Biochemist: Which surface does this nanobody cover? Its target is the TipAS antibiotic-recognition domain-containing protein from Phytohabitans houttuyneae.

Target sequence: MLEVDEWWAGLTEAERELALRHRDDDPLHAEVVRQLYTPGAMWGEPARNGRGVDRWHWAPEVRDFLAGGCE

Starting nanobody: QVQLQESGGGSVQPGGSLTLSCAASGYTDGILVIGWFRQAPGKENEGVAAIYTRNGIKTYADSVKGRFTISRDNAKDTVYLRMNSLKPEDTAIYYCASLAYDEDEDLFLDYWGQGTQVTVSS

A model of the two together, with the target as the first chain:
Amino acid sequence: MLEVDEWWAGLTEAERELALRHRDDDPLHAEVVRQLYTPGAMWGEPARNGRGVDRWHWAPEVRDFLAGGCE
Amino acid sequence: QVQLQESGGGSVQPGGSLTLSCAASGYTDGILVIGWFRQAPGKENEGVAAIYTRNGIKTYADSVKGRFTISRDNAKDTVYLRMNSLKPEDTAIYYCASLAYDEDEDLFLDYWGQGTQVTVSS
Repeated sequence: MLEVDEWWAGLTEAERELALRHRDDDPLHAEVVRQLYTPGAMWGEPARNGRGVDRWHWAPEVRDFLAGGCE
Repeated sequence: QVQLQESGGGSVQPGGSLTLSCAASGYTDGILVIGWFRQAPGKENEGVAAIYTRNGIKTYADSVKGRFTISRDNAKDTVYLRMNSLKPEDTAIYYCASLAYDEDEDLFLDYWGQGTQVTVSS
């Protein structure tokens, strides 16, 4: 299970800024995934072509944190 | 795109050890996770171990915990599977596989090696 507070603390300032900038994206762009991926922070749907992963989403607890965090 | 090449397979007696290697080449900066699957005769493909490249998190199938160790050498883009206390049930073709970003498709694709045979028998 992801600890969102620990995940956030482990990001750099640039990574936190990127996460906040894209907090409302659905689906997440692949570049955001490439830069921020941590198991449990986001998940992707199987691609329709049967190969790989498309349509990435913030985990619900992460989305809630980014939308209404202490700051 | 990413290319994966396995090596290190072979025959060993029960209780023995082997280390598999997976050399990754091409656009390796886009790899999110890389690891090992295996397929024994008459059985479905089984995930064995994986390492997430950004934060180094490792995962293992329950059947290999405590016996197998995955590791990565970032300088050489090589992933290793050290297999100890091998059992006949570990006999399988072992495949290196990764989930990696593909710029042409603008999504993450599965990439697979050719496989390397591991045989555990007396």

Structural biologist: It covers the target's helix around A30, V33 and R34, the following loop with Y37 and P39, and the stretch from R51 to W56, which is largely strand. It also reaches E15 on another helix. Numbering is sequential along each chain, with no antibody scheme. All structures and binding effects here are model predictions, and experiments might show something different.

Biochemist: I'll call the best design so far the template, and each candidate is made from it and compared with it. What does the replacement L109S do in CDR3?

Structural biologist: L109 rests against the target's R51. The replacement is predicted to be neutral, so the template stays. Serine only grazes target G52, which suggests the leucine contact contributes little.

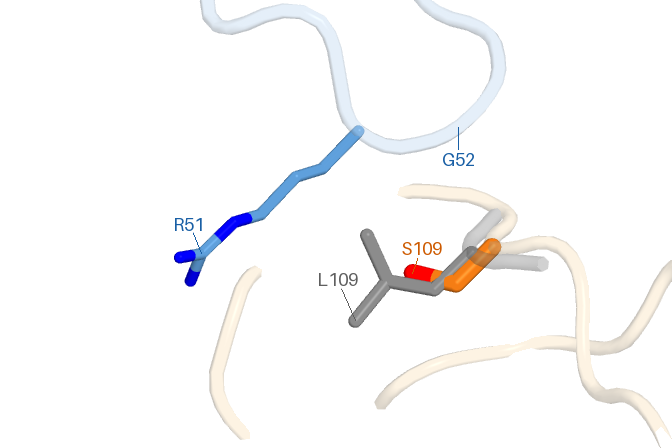
L109S beside target R51 and G52, with the old side chain gray, the new one orange and target residues blue. These views use one predicted model apiece and draw its polar contacts as dashes; the text goes by what most predictions agree on, which may be fewer bonds.

Biochemist: And L109N?

Structural biologist: It replaces the same leucine next to target R51. Computed binding is about level, and we keep the template. Asparagine hydrogen-bonds to the backbone of target G52, while binder L99 loses contact with target V53, so the two effects may cancel.

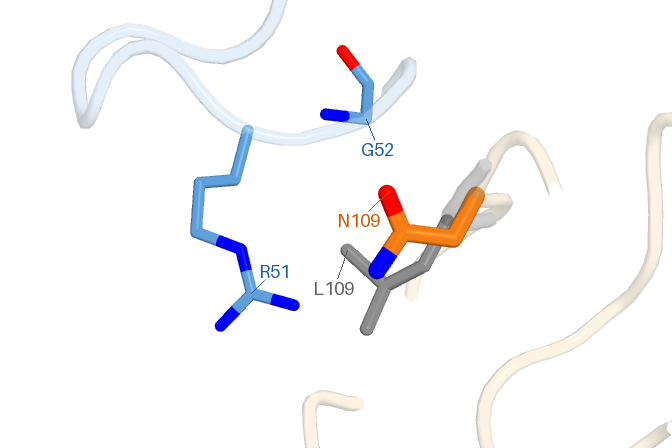
L109N with target R51 and G52.

Biochemist: What about G30A and L32E in CDR1, with R54K in CDR2?

Structural biologist: G30 brushes target R34, L32 sits against target V33, Y37 and W56, and R54 forms a salt bridge with target E15 and touches Q35. Together they give a predicted loss and are dropped. No reliable bound arrangement emerges. A carboxylate among nonpolar side chains could be costly, but the replacements can't be separated.

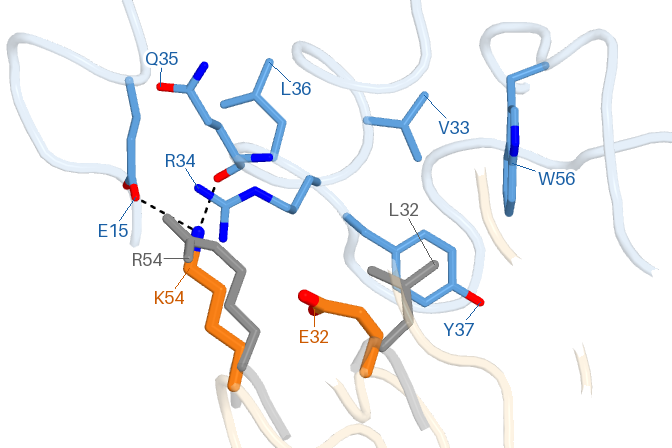
R54K and L32E with target E15, V33, R34, Y37 and W56.

Biochemist: What happens with N55G in CDR2?

Structural biologist: N55 only skims target T38. Computed binding goes up, and this candidate becomes the template. Glycine makes no consistent contact itself, but binder R54 gains a hydrogen bond to the backbone of target G10, and binder Y101 now leans on target R34. Glycine's backbone freedom may let the loop settle differently.

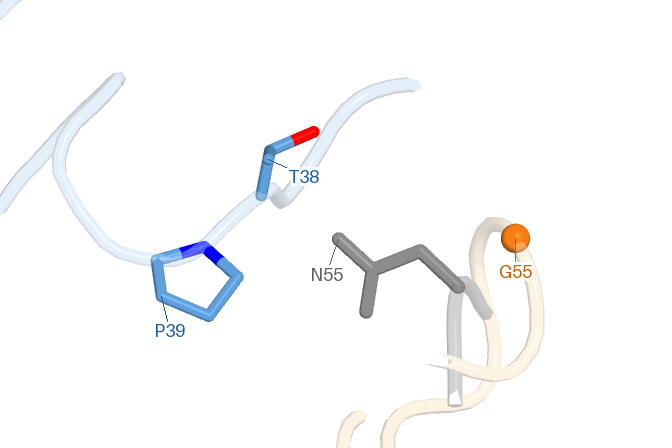
N55G near target T38 and P39.

Biochemist: Then Y101L in CDR3?

Structural biologist: Y101 lies against target A30 and R34. Leucine is predicted to be beneficial and is carried forward. It touches both only lightly, but the backbone of binder D29 now hydrogen-bonds to target R34, and binder R54 bonds to target T38. Binder L107 eases away from target D54. Perhaps the smaller side chain lets CDR1 approach the helix.

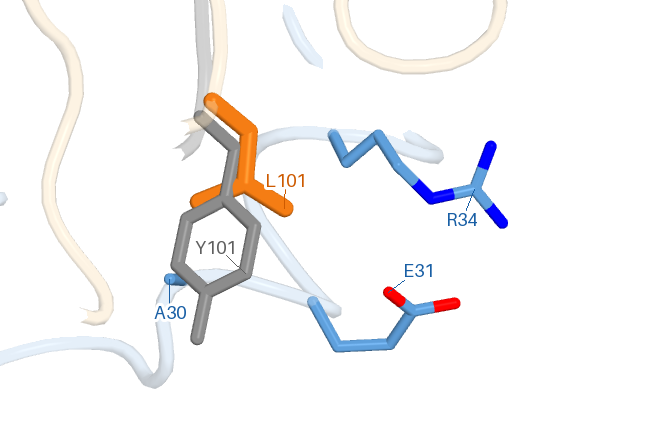
Y101L with target A30, E31 and R34.

Biochemist: How do D29P, L32W and L109V fare together?

Structural biologist: D29 makes that backbone bond to target R34, L32 contacts target V33, Y37 and W56, and L109 touches target R51. The predicted loss is large, so the template stands. The complex can't be modelled with confidence. Proline might distort CDR1, or tryptophan might crowd its site, but no single cause is established.

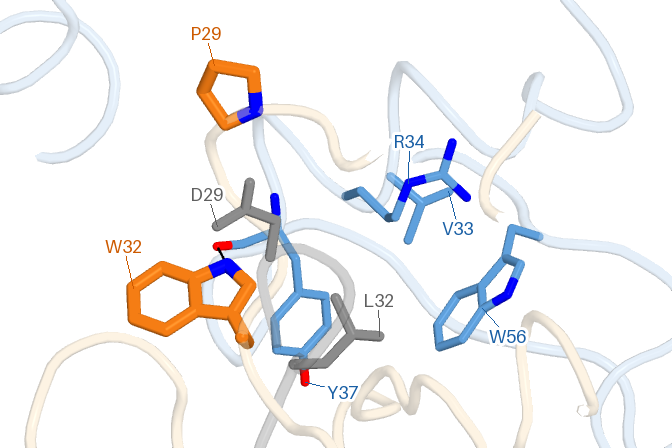
L32W and D29P with target V33, R34, Y37 and W56.

Biochemist: What about L107Q in CDR3?

Structural biologist: L107 has only glancing contact with target R51, V53 and D54. Computed binding goes down, and leucine stays. Glutamine is similarly loose beside target N49, R51 and V53, so the contacts don't explain the difference.

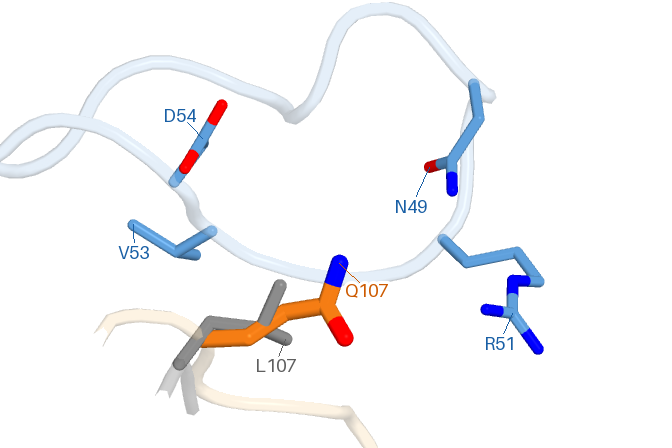
L107Q with target N49, R51, V53 and D54.

Biochemist: And D110F, further along that loop?

Structural biologist: In this template D110 hardly reaches target R51. The replacement brings a predicted gain and joins the template. F110 lies across target R51, G52 and V53 and makes a backbone-to-backbone hydrogen bond with R51, although binder R54 loses its bond to target T38. The ring probably covers this edge, including arginine's hydrocarbon stem, better than a short acid can.

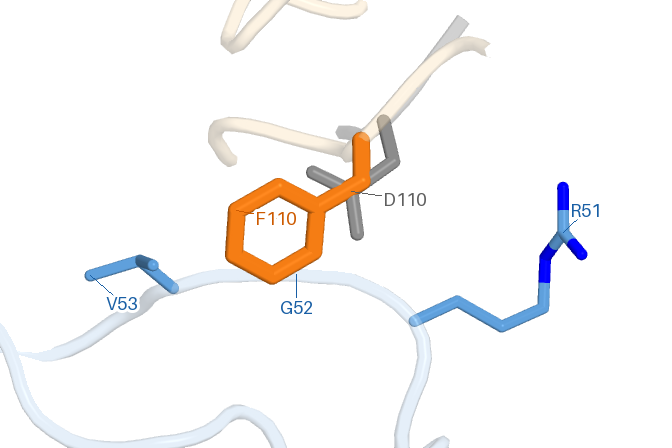
D110F with target R51, G52 and V53.

Biochemist: What does L99I do in CDR3?

Structural biologist: L99 now nestles against target V53 and W56. Isoleucine is predicted to be deleterious and isn't kept. It holds no lasting contact with the target. The two side chains are isomers, so shape is the likely issue, since isoleucine branches closer to the backbone.

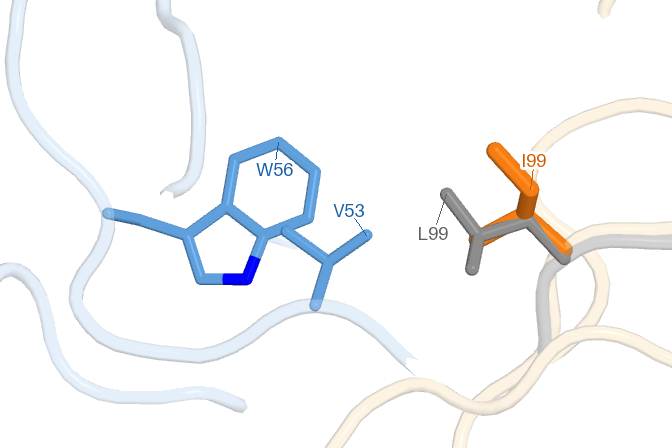
L99I with target V53 and W56.

Biochemist: What about F108T, also in CDR3?

Structural biologist: F108 fits among target A30, V33, R34 and W56, and its backbone hydrogen-bonds to that of target V53. Computed binding goes down sharply, so phenylalanine stays. Threonine keeps the backbone bond and both touches and hydrogen-bonds to target W56, while binder E105 gains a salt bridge with target R34. However, position 108 no longer reaches the helix, and binder D29, L32 and R54 lose contacts with target R34, W56 and L36, respectively. The new polar bonds apparently can't make up for the ring.

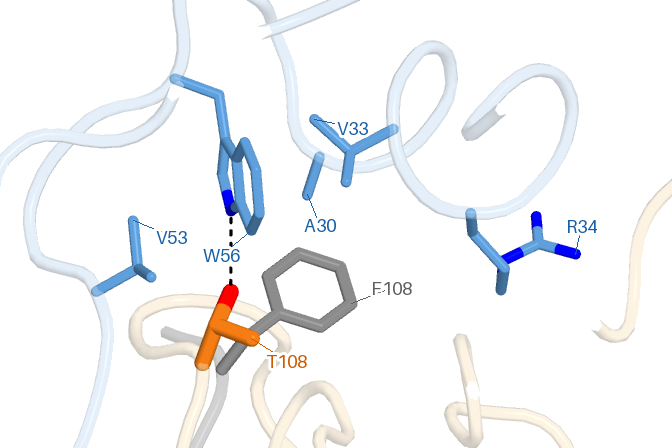
F108T with target A30, V33, R34, V53 and W56.

Biochemist: Suppose G30V, L32I and L101I come together?

Structural biologist: G30 grazes target R34, L32 contacts target V33, R34, Y37 and W56, and L101 now rests on R34 too. This is a large predicted loss, and none is retained. Binder V30 makes no stable contact, I32 keeps only target R34 and Y37, and I101 skims target A30 and R34. Binder D29 and F108 also lose their hold on target R34, and binder R54 leaves target Y37. All the new side chains are beta-branched and may fit poorly, though their individual effects are unknown.

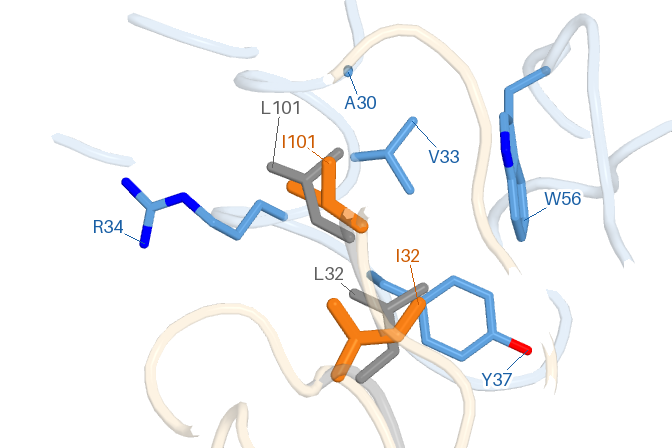
L32I and L101I with target A30, V33, R34, Y37 and W56.

Biochemist: And F108M?

Structural biologist: It removes the ring that sits between the target's helix and W56. Methionine is predicted to be strongly deleterious, leaving the template unchanged. There is no dependable placement of the nanobody. Being hydrophobic seems insufficient here, perhaps because a flexible chain can't substitute for a broad, rigid ring.

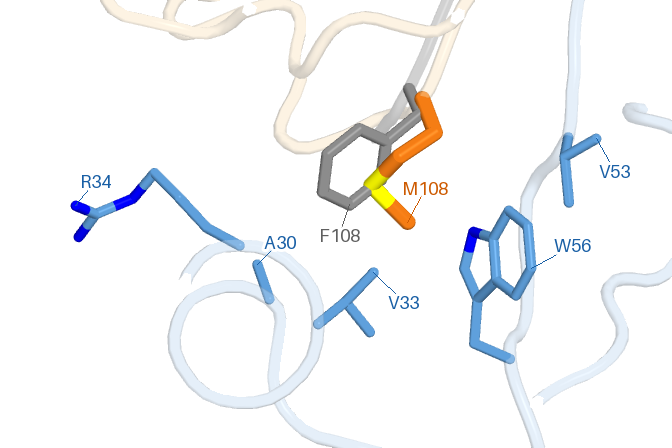
F108M with target A30, V33, R34, V53 and W56.

Biochemist: What follows from L99P?

Structural biologist: This replaces the leucine against target V53 and W56. Computed binding goes down steeply, and we discard the candidate. Its binding mode is uncertain. Proline has less reach and lacks a backbone NH, so it could disturb both the contact and the base of CDR3.

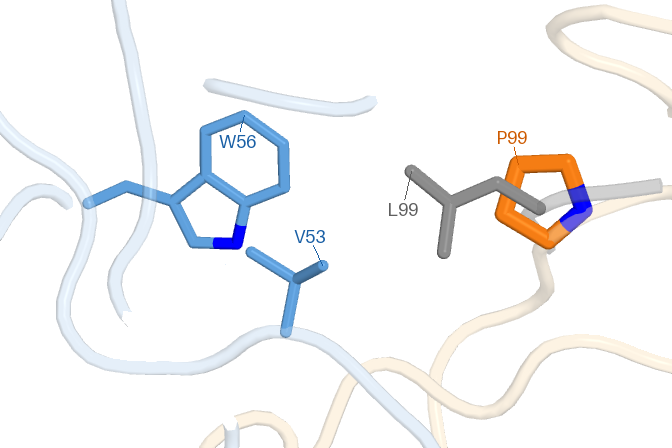
L99P laid onto the template's pose, with target V53 and W56.

Biochemist: How about F108G?

Structural biologist: That strips away the whole side chain touching target A30, V33, R34 and W56. A large predicted loss results, so the template remains. Glycine keeps only the backbone bond to target V53. Binder V33 picks up target Y37, and binder R54 and I57 reach target T38, while binder R54 leaves target Y37 and binder L109 leaves target R51. As with threonine, the backbone bond seems insufficient without the ring.

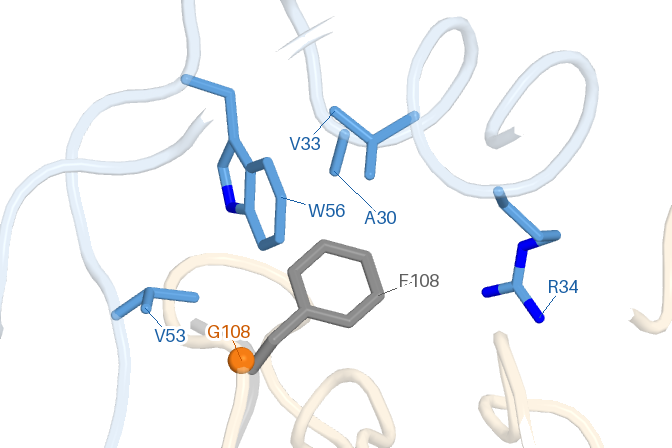
F108G with target A30, V33, R34, V53 and W56.

Biochemist: What does D106E do in CDR3?

Structural biologist: D106 just brushes target A30. The replacement is predicted to be neutral and isn't adopted. Glutamate only grazes target H29 and A30, so the extra length seems to add little at this rim.

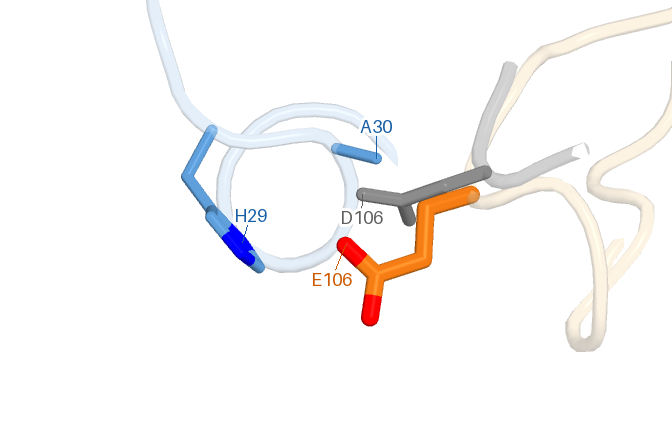
D106E near target H29 and A30.

Biochemist: And L99F?

Structural biologist: Again the starting point is leucine against target V53 and W56. Phenylalanine is predicted to be highly deleterious, so leucine stays. The ring touches both residues, and binder E105 gains a salt bridge with target R51. But binder L32 loses target W56, binder F108 loses target R34, and binder F110 loses its backbone bond to target R51. The bulk probably displaces its neighbours. Taken with isoleucine and proline, this suggests a site sensitive to both size and shape.

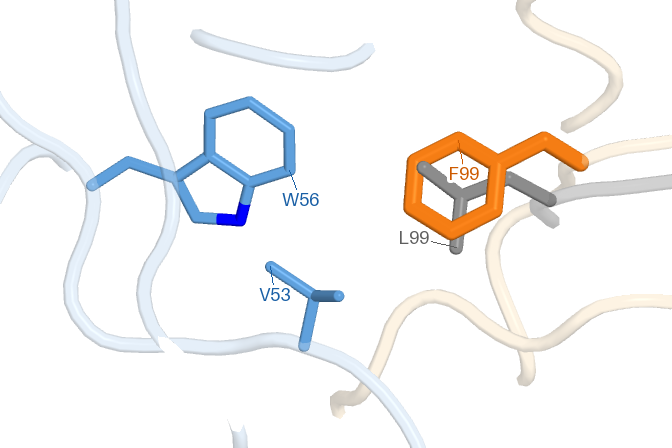
L99F with target V53 and W56.

Biochemist: What about D29R, I34V and Y52F together?

Structural biologist: D29 bonds through its backbone to target R34, I34 has no regular target contact, and Y52 in CDR2 lies against target Y37 and P39. Computed binding goes up, and all three enter the template. Binder R29 keeps the backbone bond, V34 still makes no consistent contact, and F52 touches the same residues as tyrosine did. The contacts don't explain the gain, and no one replacement can take the credit.

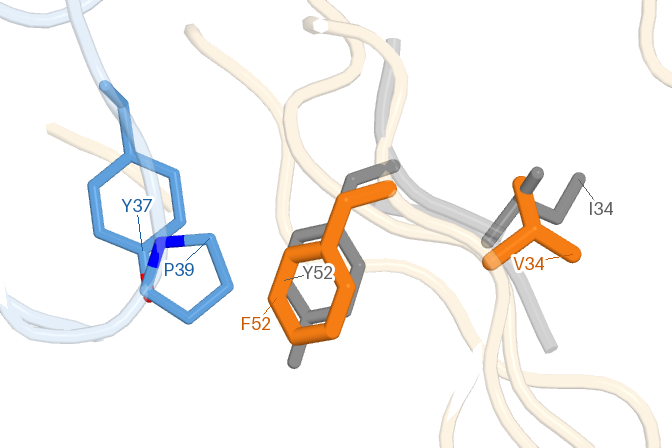
Y52F and I34V with target Y37 and P39.

Biochemist: What does F110Y change?

Structural biologist: F110 covers target R51, G52 and V53, with a backbone bond to R51. Computed binding barely moves, and we keep phenylalanine. Tyrosine makes the same contacts, so the ring appears to matter more than the hydroxyl.

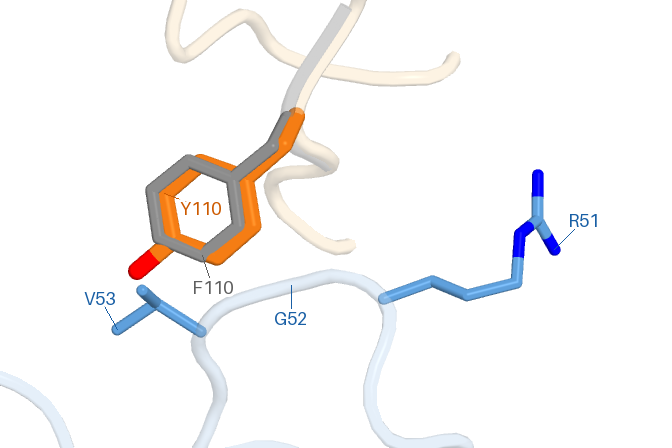
F110Y with target R51, G52 and V53.

Biochemist: And F110G?

Structural biologist: It takes that ring off target R51, G52 and V53 entirely. The predicted loss is large, and the template holds. No trustworthy complex emerges. Glycine could still make a backbone bond in principle, so lost packing or a floppier loop is the likelier cause.

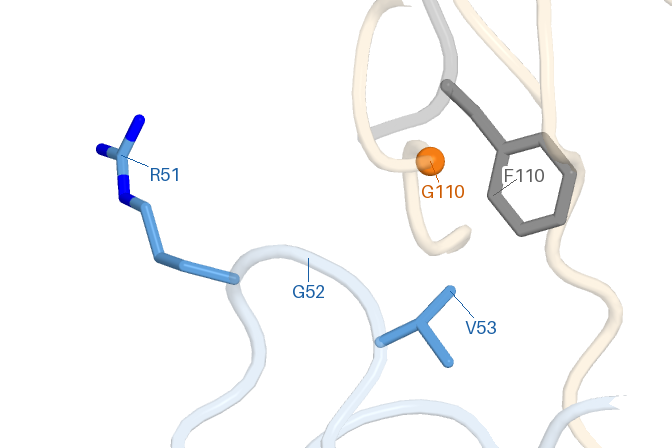
F110G with target R51, G52 and V53.

Biochemist: Which design is best overall?

Structural biologist: The current template, carrying D29R, I34V, Y52F, N55G, Y101L and D110F. It shows a large predicted gain over the start, and its interface is modelled with confidence.

Final nanobody: QVQLQESGGGSVQPGGSLTLSCAASGYTRGILVVGWFRQAPGKENEGVAAIFTRGGIKTYADSVKGRFTISRDNAKDTVYLRMNSLKPEDTAIYYCASLALDEDEDLFLFYWGQGTQVTVSS

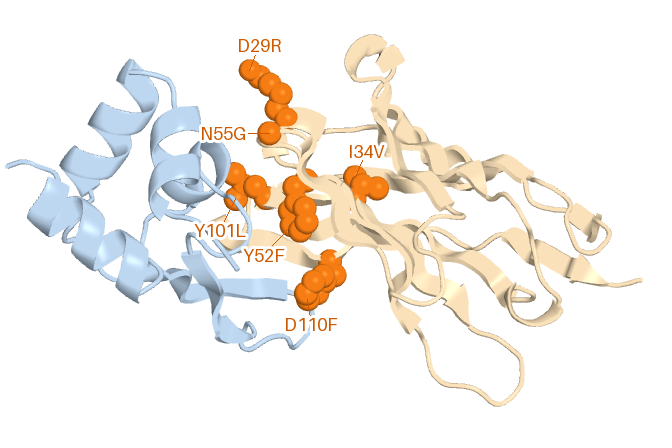
The whole final complex, with the target pale blue, the binder pale orange and the side chains that differ from the start as orange spheres.

Biochemist: So what does this target want from a binder?

Structural biologist: The predictions favor a closely fitted nonpolar core supported by backbone hydrogen bonds. In the binder, that means phenylalanine at 108 between the target's helix and W56, leucine at 99 against target V53 and W56, and phenylalanine or tyrosine at 110 over target R51 to V53. The backbones of 108 and 110 pair with target V53 and R51.

Around that core, they favor leucine over tyrosine at binder position 101, glycine over asparagine at 55, and leucine over glutamine at 107. Binder L32 contacts target V33, Y37 and W56, an aromatic at 52 joins I57 at the target's P39 loop, and binder R54 pairs with target E15. Those roles rest mainly on the modelled structure, since none of these residues was replaced alone. Binder positions 106 and 109 look more tolerant.

The predictions argue against removing the rings at 108 or 110, changing the size or branching at 99, and trading core packing for an extra hydrogen bond or salt bridge.